# Reshaping a Nanobody Surface Against NAD(P)H Dehydrogenase (Quinone)

The target is NAD(P)H dehydrogenase (quinone) from Phaseoleae.

Target sequence: MAVKIYIVYYSMYGHIEKLAKKVQEGVNSVEGAEATLWQVPETLPSEELAKLRALPKSIVPIIHPNQLPEADSFIFGFPTRFGMMAAQFKAFLDSTEELCKTQRLAGKSAGIITSTSSQGGGQETTVLTAITPLAHHGMIFVPFGIRFAYSNEFGNVKEVKGGSPYGAGTYAEREGPTSIESMHAFDHGYYFANITKQLKEATA

Starting nanobody, numbered sequentially along the chain: EVQLQASGGGLVQAGGSLRLSCAASRSISSFDRMGWYRQAPGKQRELVASIARKDYTLYPDSVKGRFAISRDNAENTVYLQMNSLKPEDTAVYYCNTIVNFFESFWGQGTQVTVSS

Predicted structure:
Amino acid sequence: MAVKIYIVYYSMYGHIEKLAKKVQEGVNSVEGAEATLWQVPETLPSEELAKLRALPKSIVPIIHPNQLPEADSFIFGFPTRFGMMAAQFKAFLDSTEELCKTQRLAGKSAGIITSTSSQGGGQETTVLTAITPLAHHGMIFVPFGIRFAYSNEFGNVKEVKGGSPYGAGTYAEREGPTSIESMHAFDHGYYFANITKQLKEATA
Amino acid sequence: EVQLQASGGGLVQAGGSLRLSCAASRSISSFDRMGWYRQAPGKQRELVASIARKDYTLYPDSVKGRFAISRDNAENTVYLQMNSLKPEDTAVYYCNTIVNFFESFWGQGTQVTVSS
């Protein structure tokens, strides 16, 4: 059976959603792995979203917490807000209280993808602070690493790129992730799917 | 152990074309990814084209629409077709592969020089 990976995200302006689709392509390039995209619920009223000029939600389905146990592993995605995950994603995590009490997600792996609006805007701190709910659920954080960095492009200080060794990322731009950010997201999904397969096979 | 041999470089006028080849020492049908990278003097090595399983391809904006990566499993060879070449494409070009999860192998480089 193929390993089942849920990519669960919040995206207000489409940047995380586009990045998540590239991660999905990376997972799906691995034989015996498949990725499904899910959005988390919105928390803001429509008039506030209009003031923020938020995009309408896409047709990607909204996940309910009780669906999380169906997956073997997860990639969680959210914009950065003040060096932490967006409130909408935190609200979704708050709704997982019963799963946490019963440890239904324990032993499952999780990766994280992010977006930020500026250089130094907290993309690393956002991932690091998001690991704490994973720990409470007993999940295994899987970083991206620098293994798939292309000719040191990931660490090139002369060019501004989203992402870090903790996971793929994007600087929020009107047009979406750059080609380099997209390749990093693809590689993150590819790597993550292989790790998921290895963990599943070891417990078989 | 995978050995890769890159060839096909040379001197070309701006606007011209070149086709690079990367021959592998074993079947490429089992490789997880193959790619082409380039390194100009004083610069870091950068990705130029990548081809993964199910023929997913990726290109940086600097070459998108001008370069095309392809593979021929029967010949154990990956190609880079470079069109509309510019002087800034001048570099040593390297091919690379990833196998068995995370094993990375590199070929020797081939020089591409684009004169204005």
């Amino acid at each position: 059976m193929a390993v089942k990976i849920y990519i669960v995200y919040y995206s207000m302006y489409g940047h995380i959603e586009k990045l998540a689709k590239k991660v999905q392509e990376g997972v799906n390039s691995v034989e015996g792995a498949e990725a499904t995209l899910w959005q988390v619920p919105e928390t803001l009223p429509s008039e506030e979203l209009a003031k923020l000029r938020a995009l309408p939600k896409s047709i990607v389905p909204i996940i309910h917490p009780n669906q999380l146990p169906e997956a073997d592993s997860f990639i969680f995605g959210f914009p950065t807000r003040f060096g932490m995950m967006a409130a909408q994603f935190k609200a979704f995590l708050d709704s997982t209280e019963e799963l946490c009490k019963t440890q239904r997600l324990a032993g499952k792996s999780a990766g994280i993808i992010t977006s930020t609006s500026s250089q130094g805007g907290g993309q690393e701190t956002t991932v690091l602070t998001a690991i704490t709910p994973l720990a409470h659920h007993g999940m295994i954080f899987v970083p991206f690493g620098i293994r798939f960095a292309y000719s040191n492009e990931f660490g090139n200080v002369k060019e501004v790129k989203g992402g870090s060794p903790y996971g793929a990322g994007t600087y929020a731009e009107r047009e979406g992730p750059t080609s380099i950010e997209s390749m990093h997201a693809f590689d993150h999904g590819y790597y993550f799917a292989n790790i998921t397969k290895q963990l599943k096979e070891a417990t078989a | 152990e995978v050995q890769l041999q890159a060839s096909g470089g040379g001197l070309v006028q701006a606007g011209g074309s070149l086709r690079l080849s990367c021959a592998a020492s074993r079947s490429i049908s089992s490789f997880d990814r193959m790619g082409w990278y380039r390194q100009a003097p004083g610069k870091q090595r950068e990705l130029v084209a990548s081809i993964a399983r199910k023929d997913y391809t990726l290109y940086p904006d600097s070459v998108k629409g001008r370069f095309a990566i392809s593979r021929d499993n029967a010949e154990n060879t990956v190609y880079l077709q470079m069109n509309s070449l510019k002087p800034e494409d001048t570099a040593v070009y390297y091919c690379n592969t990833i196998v068995n999860f995370f094993e990375s192998f590199w070929g020797q480089g081939t020089q591409v020089t684009v004169s204005s």

Every structure and every binding effect described here is computed, not measured in a laboratory.

## Round 1: R53K/K54E/F102I

The R53K/K54E/F102I variant's affinity probably sinks below that of the parent sequence, meaning the best design so far, which here is the starting nanobody. In the parent sequence, Arg53 in CDR2 makes only slight contact with target Ser29, while neighboring Lys54 hydrogen-bonds to the backbone of target Asn28. Phe102 in CDR3 packs against target Arg147. The variant's model is too uncertain to show what replaces these contacts. One possible cost is at position 102, where isoleucine gives up an aromatic ring. The parent sequence stays in place.

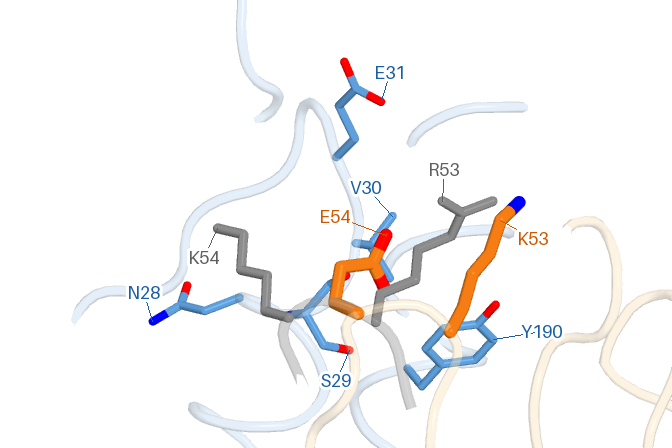
Close-up of K54E and R53K near target residues Asn28, Ser29 and Tyr190, with the old side chains gray, the new ones orange and the target's residues blue. These views use one predicted model apiece and draw its polar contacts as dashes; the text counts only contacts that most of the models share.

## Round 2: A52K/L58I

Looking at A52K/L58I, the predicted binding verdict is unfavorable. Both positions lie in CDR2. Ala52 of the parent sequence sits against target Phe186, and Leu58 against target Met183. Neither replacement can be placed reliably, so their new contacts are unknown. Leucine to isoleucine only changes the shape of a nonpolar side chain, whereas lysine puts a long, charged chain where a small nonpolar one faced an aromatic ring. That mismatch may contribute. Neither substitution is kept.

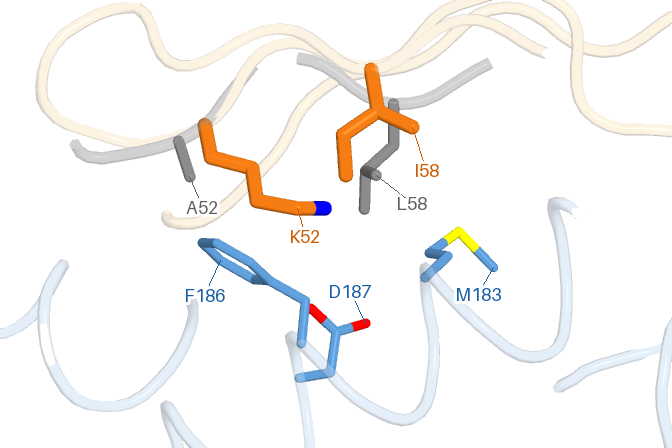
Close-up of L58I and A52K beside target residues Met183, Phe186 and Asp187.

## Round 3: Y59L/F101Y

With Y59L/F101Y, the modelled hold of the binder on the target loosens. Tyr59, at the end of CDR2, offers a backbone hydrogen bond to target Ser179, and Phe101 in CDR3 packs on target Asn194. The variant gives no dependable picture of either site. Leucine still has a backbone, so the side-chain change need not by itself remove that hydrogen bond. At 101, tyrosine adds a polar hydroxyl to a nonpolar ring, which may suit this spot less well. The parent sequence is unchanged.

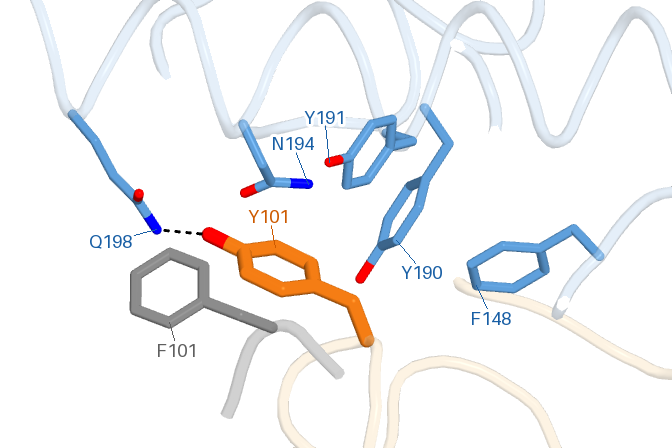
Close-up of F101Y among target residues Phe148, Tyr190, Tyr191 and Asn194.

## Round 4: R33T/F101H/F102I

R33T/F101H/F102I leaves a nanobody that is predicted to be a weaker binder. Arg33 in CDR1 forms a salt bridge with target Asp187 and a hydrogen bond to target Tyr150. In CDR3, Phe101 rests on target Asn194 and Phe102 on target Arg147. The new side chains have no trustworthy placement. Threonine carries no charge, so it cannot form the salt bridge with Asp187, and this is a likely part of the loss. With three substitutions together, the share of each is unknown. The parent sequence remains the starting nanobody.

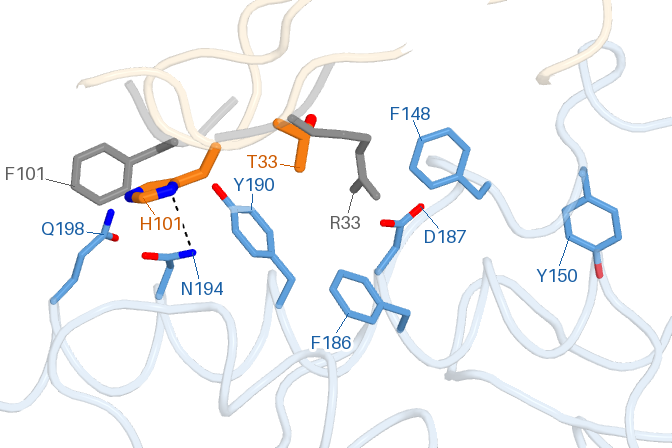
Close-up of F101H and R33T near target residues Tyr150, Asp187, Tyr190 and Asn194.

## Round 5: R33K/S50V/R53P

For the R33K/S50V/R53P variant, the predicted strength of binding grows. In CDR1, Lys33 keeps the salt bridge with target Asp187 but gives up arginine's hydrogen bond to Tyr150. In CDR2, Ser50 had no steady target contact, and Val50 now packs on target Met183. Arg53 only grazed Ser29, while Pro53 rests against target Tyr190. The two new nonpolar contacts may outweigh the lost hydrogen bond, though the round cannot say which substitution matters most. All three carry forward into a new parent sequence.

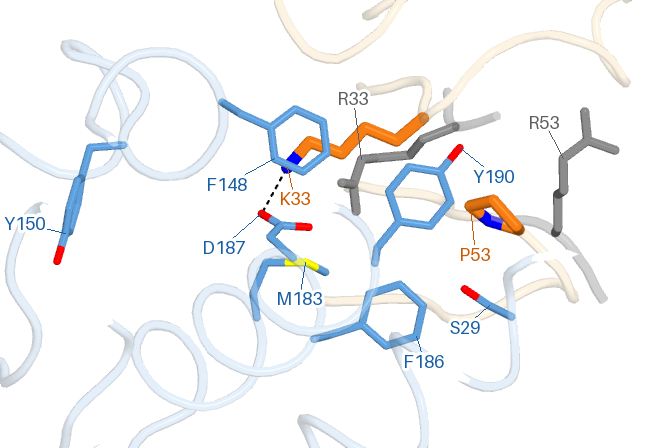
Close-up of R33K and R53P near target residues Ser29, Tyr150, Asp187 and Tyr190.

## Round 6: D32G/K54F/L58I

The D32G/K54F/L58I variant's affinity probably sinks far below that of the parent sequence. Asp32 in CDR1 both hydrogen-bonds to and packs on target Tyr190. In CDR2, Lys54 bonds to the backbone of Asn28 and touches Ser29, while Leu58 lies against Ser179 and Met183. The model does not settle on a credible arrangement for the replacements. Glycine has no side chain with which to replace aspartate's contacts, a probable contributor to the drop. The parent sequence from round 5 stands.

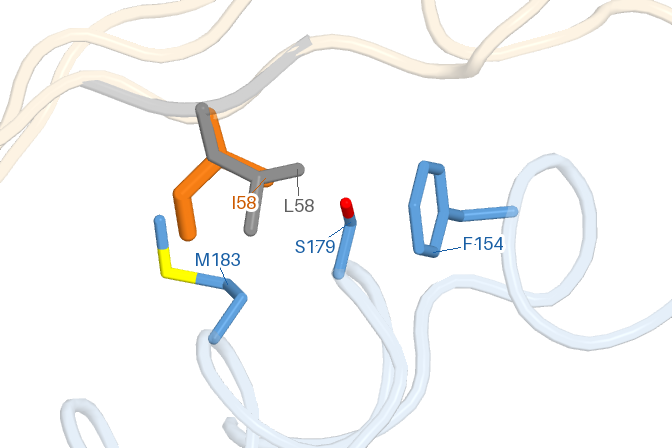
Close-up of L58I beside target residues Phe154, Ser179 and Met183, with the variant laid onto the earlier design's pose.

## Round 7: K33R/K54E

Looking at K33R/K54E, the predicted binding verdict is unfavorable. This time the contacts can be followed. Arg33 in CDR1 keeps the salt bridge with target Asp187, adds one with Glu153 and also packs on Met183. In CDR2, Glu54 still touches Ser29 but loses lysine's hydrogen bond to the backbone of Asn28. Tyr59 gains a backbone hydrogen bond to Ser179. The lost bond at 54 could be a cost, but the contacts as a whole do not explain the result. Lys33 and Lys54 stay.

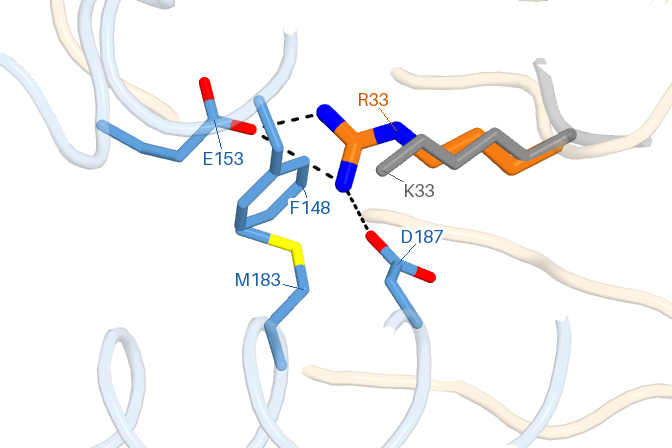
Close-up of K33R near target residues Phe148, Glu153, Met183 and Asp187.

## Round 8: Y56F/F101Y

With Y56F/F101Y, the modelled hold of the binder on the target loosens. Tyr56 in CDR2 packs on target Phe186. Phe101 in CDR3 now sits among Phe148, Tyr190, Tyr191 and Asn194, a broader set of contacts than in the starting nanobody. One substitution removes a hydroxyl and the other adds one, so both are small changes. The variant's interface is not predicted with confidence, and the known contacts do not show which change is responsible. Both original residues are retained.

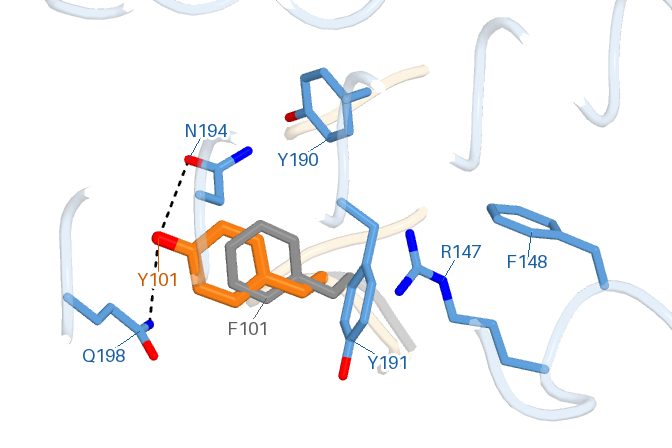
Close-up of F101Y among target residues Phe148, Tyr190, Tyr191 and Asn194.

## Round 9: D32E/F101H

D32E/F101H leaves a nanobody that is predicted to be a much weaker binder. Glu32 in CDR1 keeps the negative charge of Asp32 but is longer; the aspartate it replaces holds target Tyr190 through a hydrogen bond and packing. In CDR3, His101 replaces a phenylalanine that touches Phe148, Tyr190, Tyr191 and Asn194. No firm contacts can be read for the variant. Histidine's ring is more polar than phenylalanine's, so it may fit this largely aromatic group less well. The parent sequence does not change.

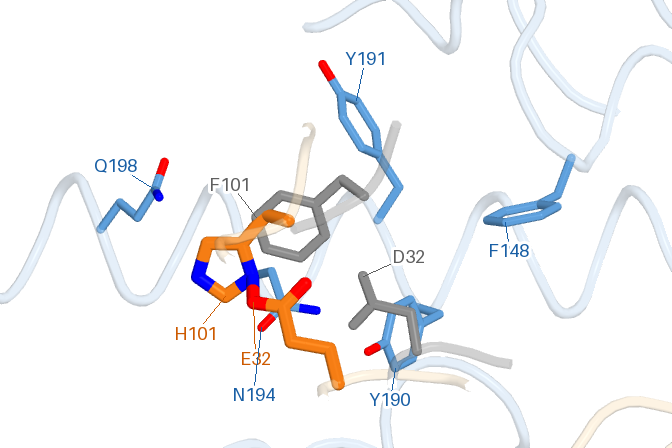
Close-up of F101H and D32E near target residues Phe148, Tyr190, Tyr191 and Asn194.

## Round 10: Y56W/L58F

For the Y56W/L58F variant, the predicted strength of binding grows. Both substitutions enlarge side chains in CDR2. Trp56 keeps Tyr56's contact with target Phe186 and adds one with Glu25. Phe58 keeps leucine's contact with Met183, gives up Ser179 and reaches Phe186. The added aromatic surface around Phe186 is a plausible reason for the gain, but the two changes arrive together and cannot be ranked. The new parent sequence carries both.

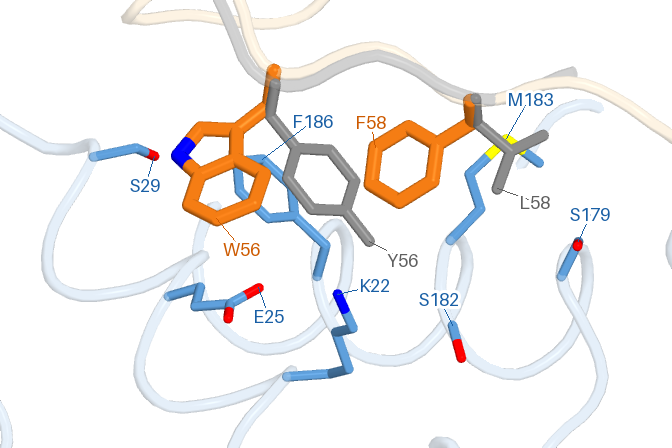
Close-up of Y56W and L58F near target residues Glu25, Ser179, Met183 and Phe186.

## Round 11: K33D/F58V

The K33D/F58V variant's affinity probably sinks far below that of the parent sequence. Lys33 in CDR1 makes the salt bridge with target Asp187, and Phe58 in CDR2 packs on Met183 and Phe186. Where the new residues would settle is unclear. Aspartate at 33 would set a negative charge against the target's own negative Asp187, so repulsion probably replaces attraction there. Valine is also much smaller than phenylalanine, and its separate effect is unknown. Lys33 and Phe58 remain.

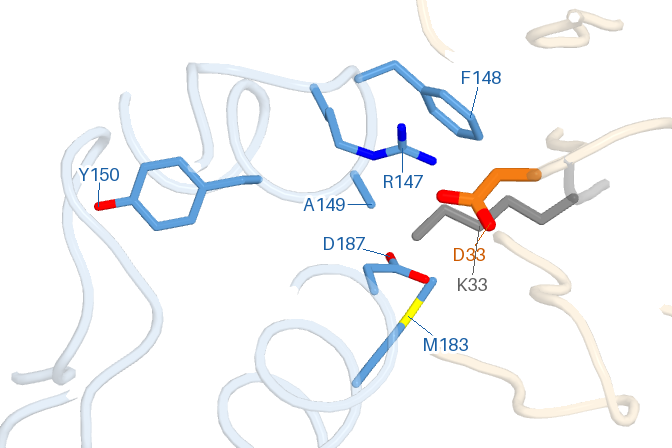
Close-up of K33D near target residues Phe148, Tyr150, Met183 and Asp187.

## Round 12: W56Y/I98V

Looking at W56Y/I98V, the predicted binding verdict is favorable. Position 56 in CDR2 returns to tyrosine, which now touches both Glu25 and Phe186, just as tryptophan did. In CDR3, Val98 keeps isoleucine's packing on target Phe148 but loses Tyr150. Elsewhere, Lys54 drops its hydrogen bond to the backbone of Asn28. The listed contacts shrink while the prediction improves, so they do not explain the gain. Tyr56 and Val98 join the parent sequence.

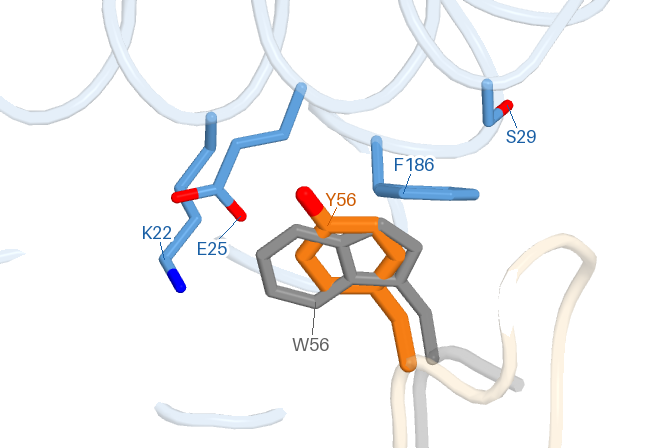
Close-up of W56Y near target residues Lys22, Glu25, Ser29 and Phe186.

## Round 13: P53N/K54T/F58W

With P53N/K54T/F58W, the modelled hold of the binder on the target loosens greatly. All three positions are in CDR2. Pro53 packs on target Tyr190, Lys54 on Ser29, and Phe58 on Ser182, Met183 and Phe186. The replacements cannot be located with confidence. Tryptophan is larger than phenylalanine and may be too bulky for position 58, but the polar asparagine and the shorter, uncharged threonine could matter as well. The parent sequence holds.

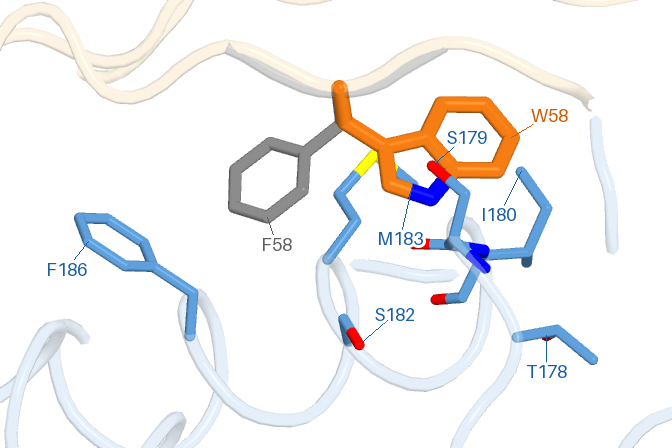
Close-up of F58W near target residues Ser179, Ser182, Met183 and Phe186, with the variant laid onto the earlier design's pose.

## Round 14: K33R/V50S/P53R

K33R/V50S/P53R leaves a nanobody that is predicted to be a weaker binder. These substitutions restore the starting residues at all three positions altered in round 5. In CDR1, Arg33 keeps the salt bridge with target Asp187 and gains Met183, but loses lysine's packing on Phe148 and hydrogen bond to that residue's backbone. In CDR2, Arg53 still packs on Tyr190 and adds a hydrogen bond to it. Ser50, smaller and more polar than valine, scarcely reaches Met183, which may be one cost. Lys33, Val50 and Pro53 are kept as a group.

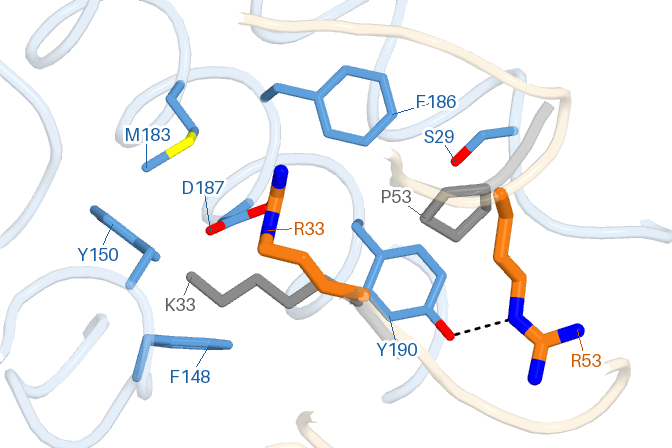
Close-up of K33R and P53R near target residues Phe148, Met183, Asp187 and Tyr190.

## Round 15: P53D/F58W

For the P53D/F58W variant, the predicted strength of binding shrinks sharply. Here Trp58 returns with a different CDR2 partner. The parent sequence has Pro53 against target Tyr190 and Phe58 against Ser182, Met183 and Phe186. Neither new side chain has a reliable position. Aspartate replaces a compact nonpolar residue with a charged one, which may suit the contact with Tyr190 poorly. Again, the contributions cannot be separated, and the parent sequence is kept.

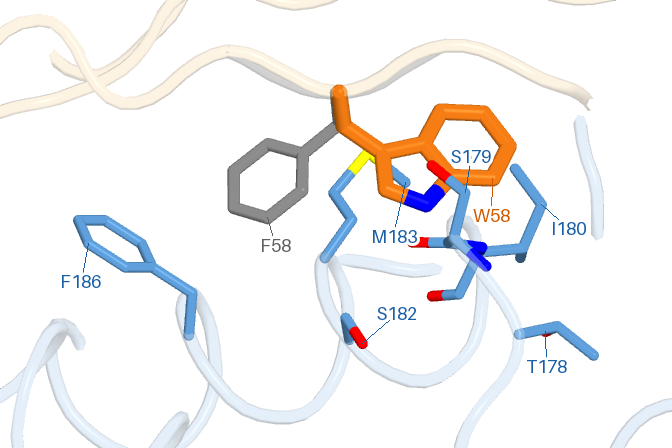
Close-up of F58W near target residues Ile180, Ser182, Met183 and Phe186, with the variant laid onto the earlier design's pose.

## Round 16: K33R/F101Y

The K33R/F101Y variant's affinity probably sinks below that of the parent sequence. Yet Arg33 in CDR1 retains the contacts of Lys33 with target Phe148 and Asp187, then adds packing on Met183 and a salt bridge with Glu153. Tyr101 in CDR3 touches the same three residues as Phe101: Tyr190, Tyr191 and Asn194. Nothing in these contacts accounts for the decline. Lys33 and Phe101 stay.

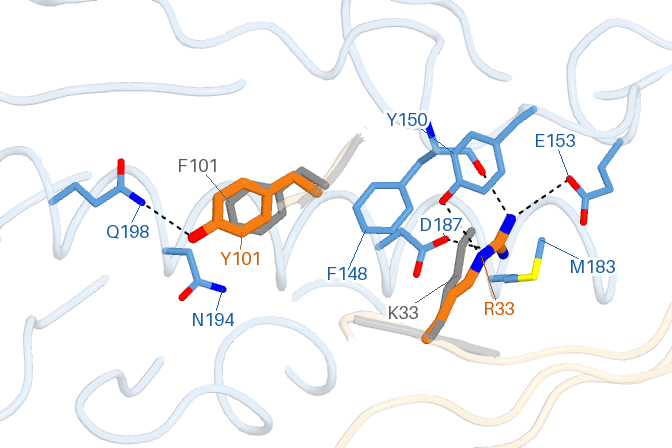
Close-up of F101Y and K33R near target residues Phe148, Glu153, Asp187 and Asn194.

## Round 17: Y56F/F58I

Looking at Y56F/F58I, the predicted binding verdict is strongly unfavorable. In CDR2, Phe56 preserves tyrosine's packing on target Glu25 and Phe186. Ile58 still touches Ser182 and Met183 and gains Ser179, but loses Phe186. Isoleucine has no aromatic ring to offer that phenylalanine, a possible reason for the decline, although the hydroxyl removed at 56 may also count. The parent sequence from round 12 is unchanged.

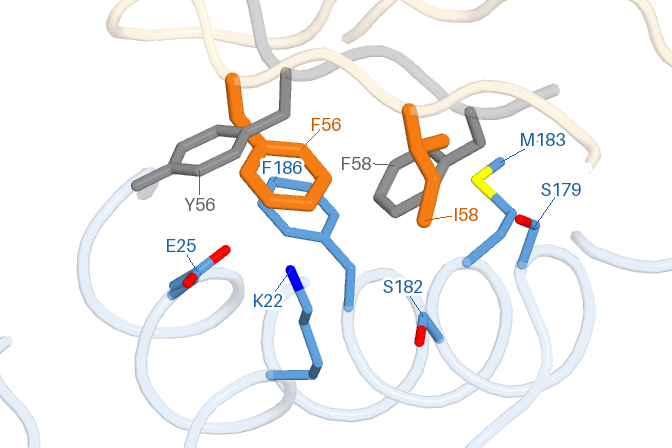
Close-up of F58I and Y56F near target residues Glu25, Ser179, Met183 and Phe186.

## The design that emerges

The best design overall is the round 12 variant. It differs from the starting nanobody by R33K, S50V, R53P, L58F and I98V, and is predicted to bind far more strongly.

Final sequence: EVQLQASGGGLVQAGGSLRLSCAASRSISSFDKMGWYRQAPGKQRELVAVIAPKDYTFYPDSVKGRFAISRDNAENTVYLQMNSLKPEDTAVYYCNTVVNFFESFWGQGTQVTVSS

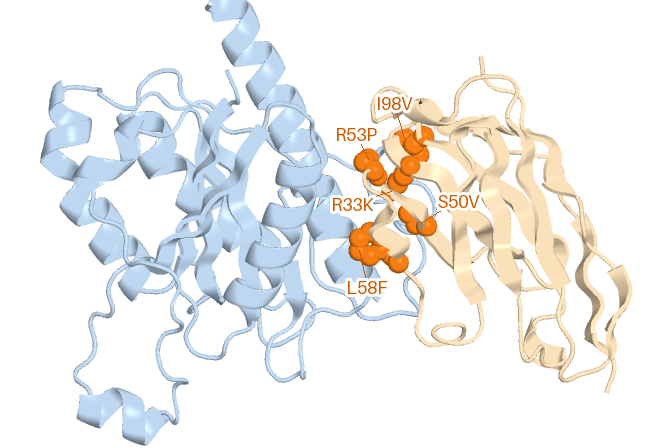
The whole final complex, with the target pale blue, the binder pale orange and the side chains that differ from the start shown as orange spheres.

## What this target wants from a binder

The predictions favor a positive charge at binder position 33, facing target Asp187. Lysine is the preferred form: threonine and aspartate lose ground, and so does each return to arginine, though always alongside other substitutions. At position 32, aspartate is worth keeping for its contacts with Tyr190; glycine and glutamate both appear in much weaker combinations.

CDR2 mainly needs well-sized nonpolar and aromatic side chains. Phenylalanine at 58 suits the surface around Met183 and Phe186, while isoleucine, valine and tryptophan there all accompany large losses from the improved design. Tyrosine is the final choice at 56, but its advantage over tryptophan is not isolated; phenylalanine fares poorly in both of its combinations. Valine at 50 and proline at 53 are favored as part of a group with Lys33. Small Ala52 and the original Lys54 also look sensible to keep, although Lys54's hydrogen bond is absent from the final model.

In CDR3, Phe101 and Phe102 deserve protection. Tyrosine or histidine at 101, and isoleucine at 102, appear only in weaker variants. Valine at 98 is acceptable, but its own benefit is unproven.

What to avoid is a negative charge facing Asp187, a polar or charged replacement for Pro53, and a poorly sized residue at 58. Extra contacts alone are not a safe guide either: Arg33 gains several and still belongs to variants predicted to bind less well.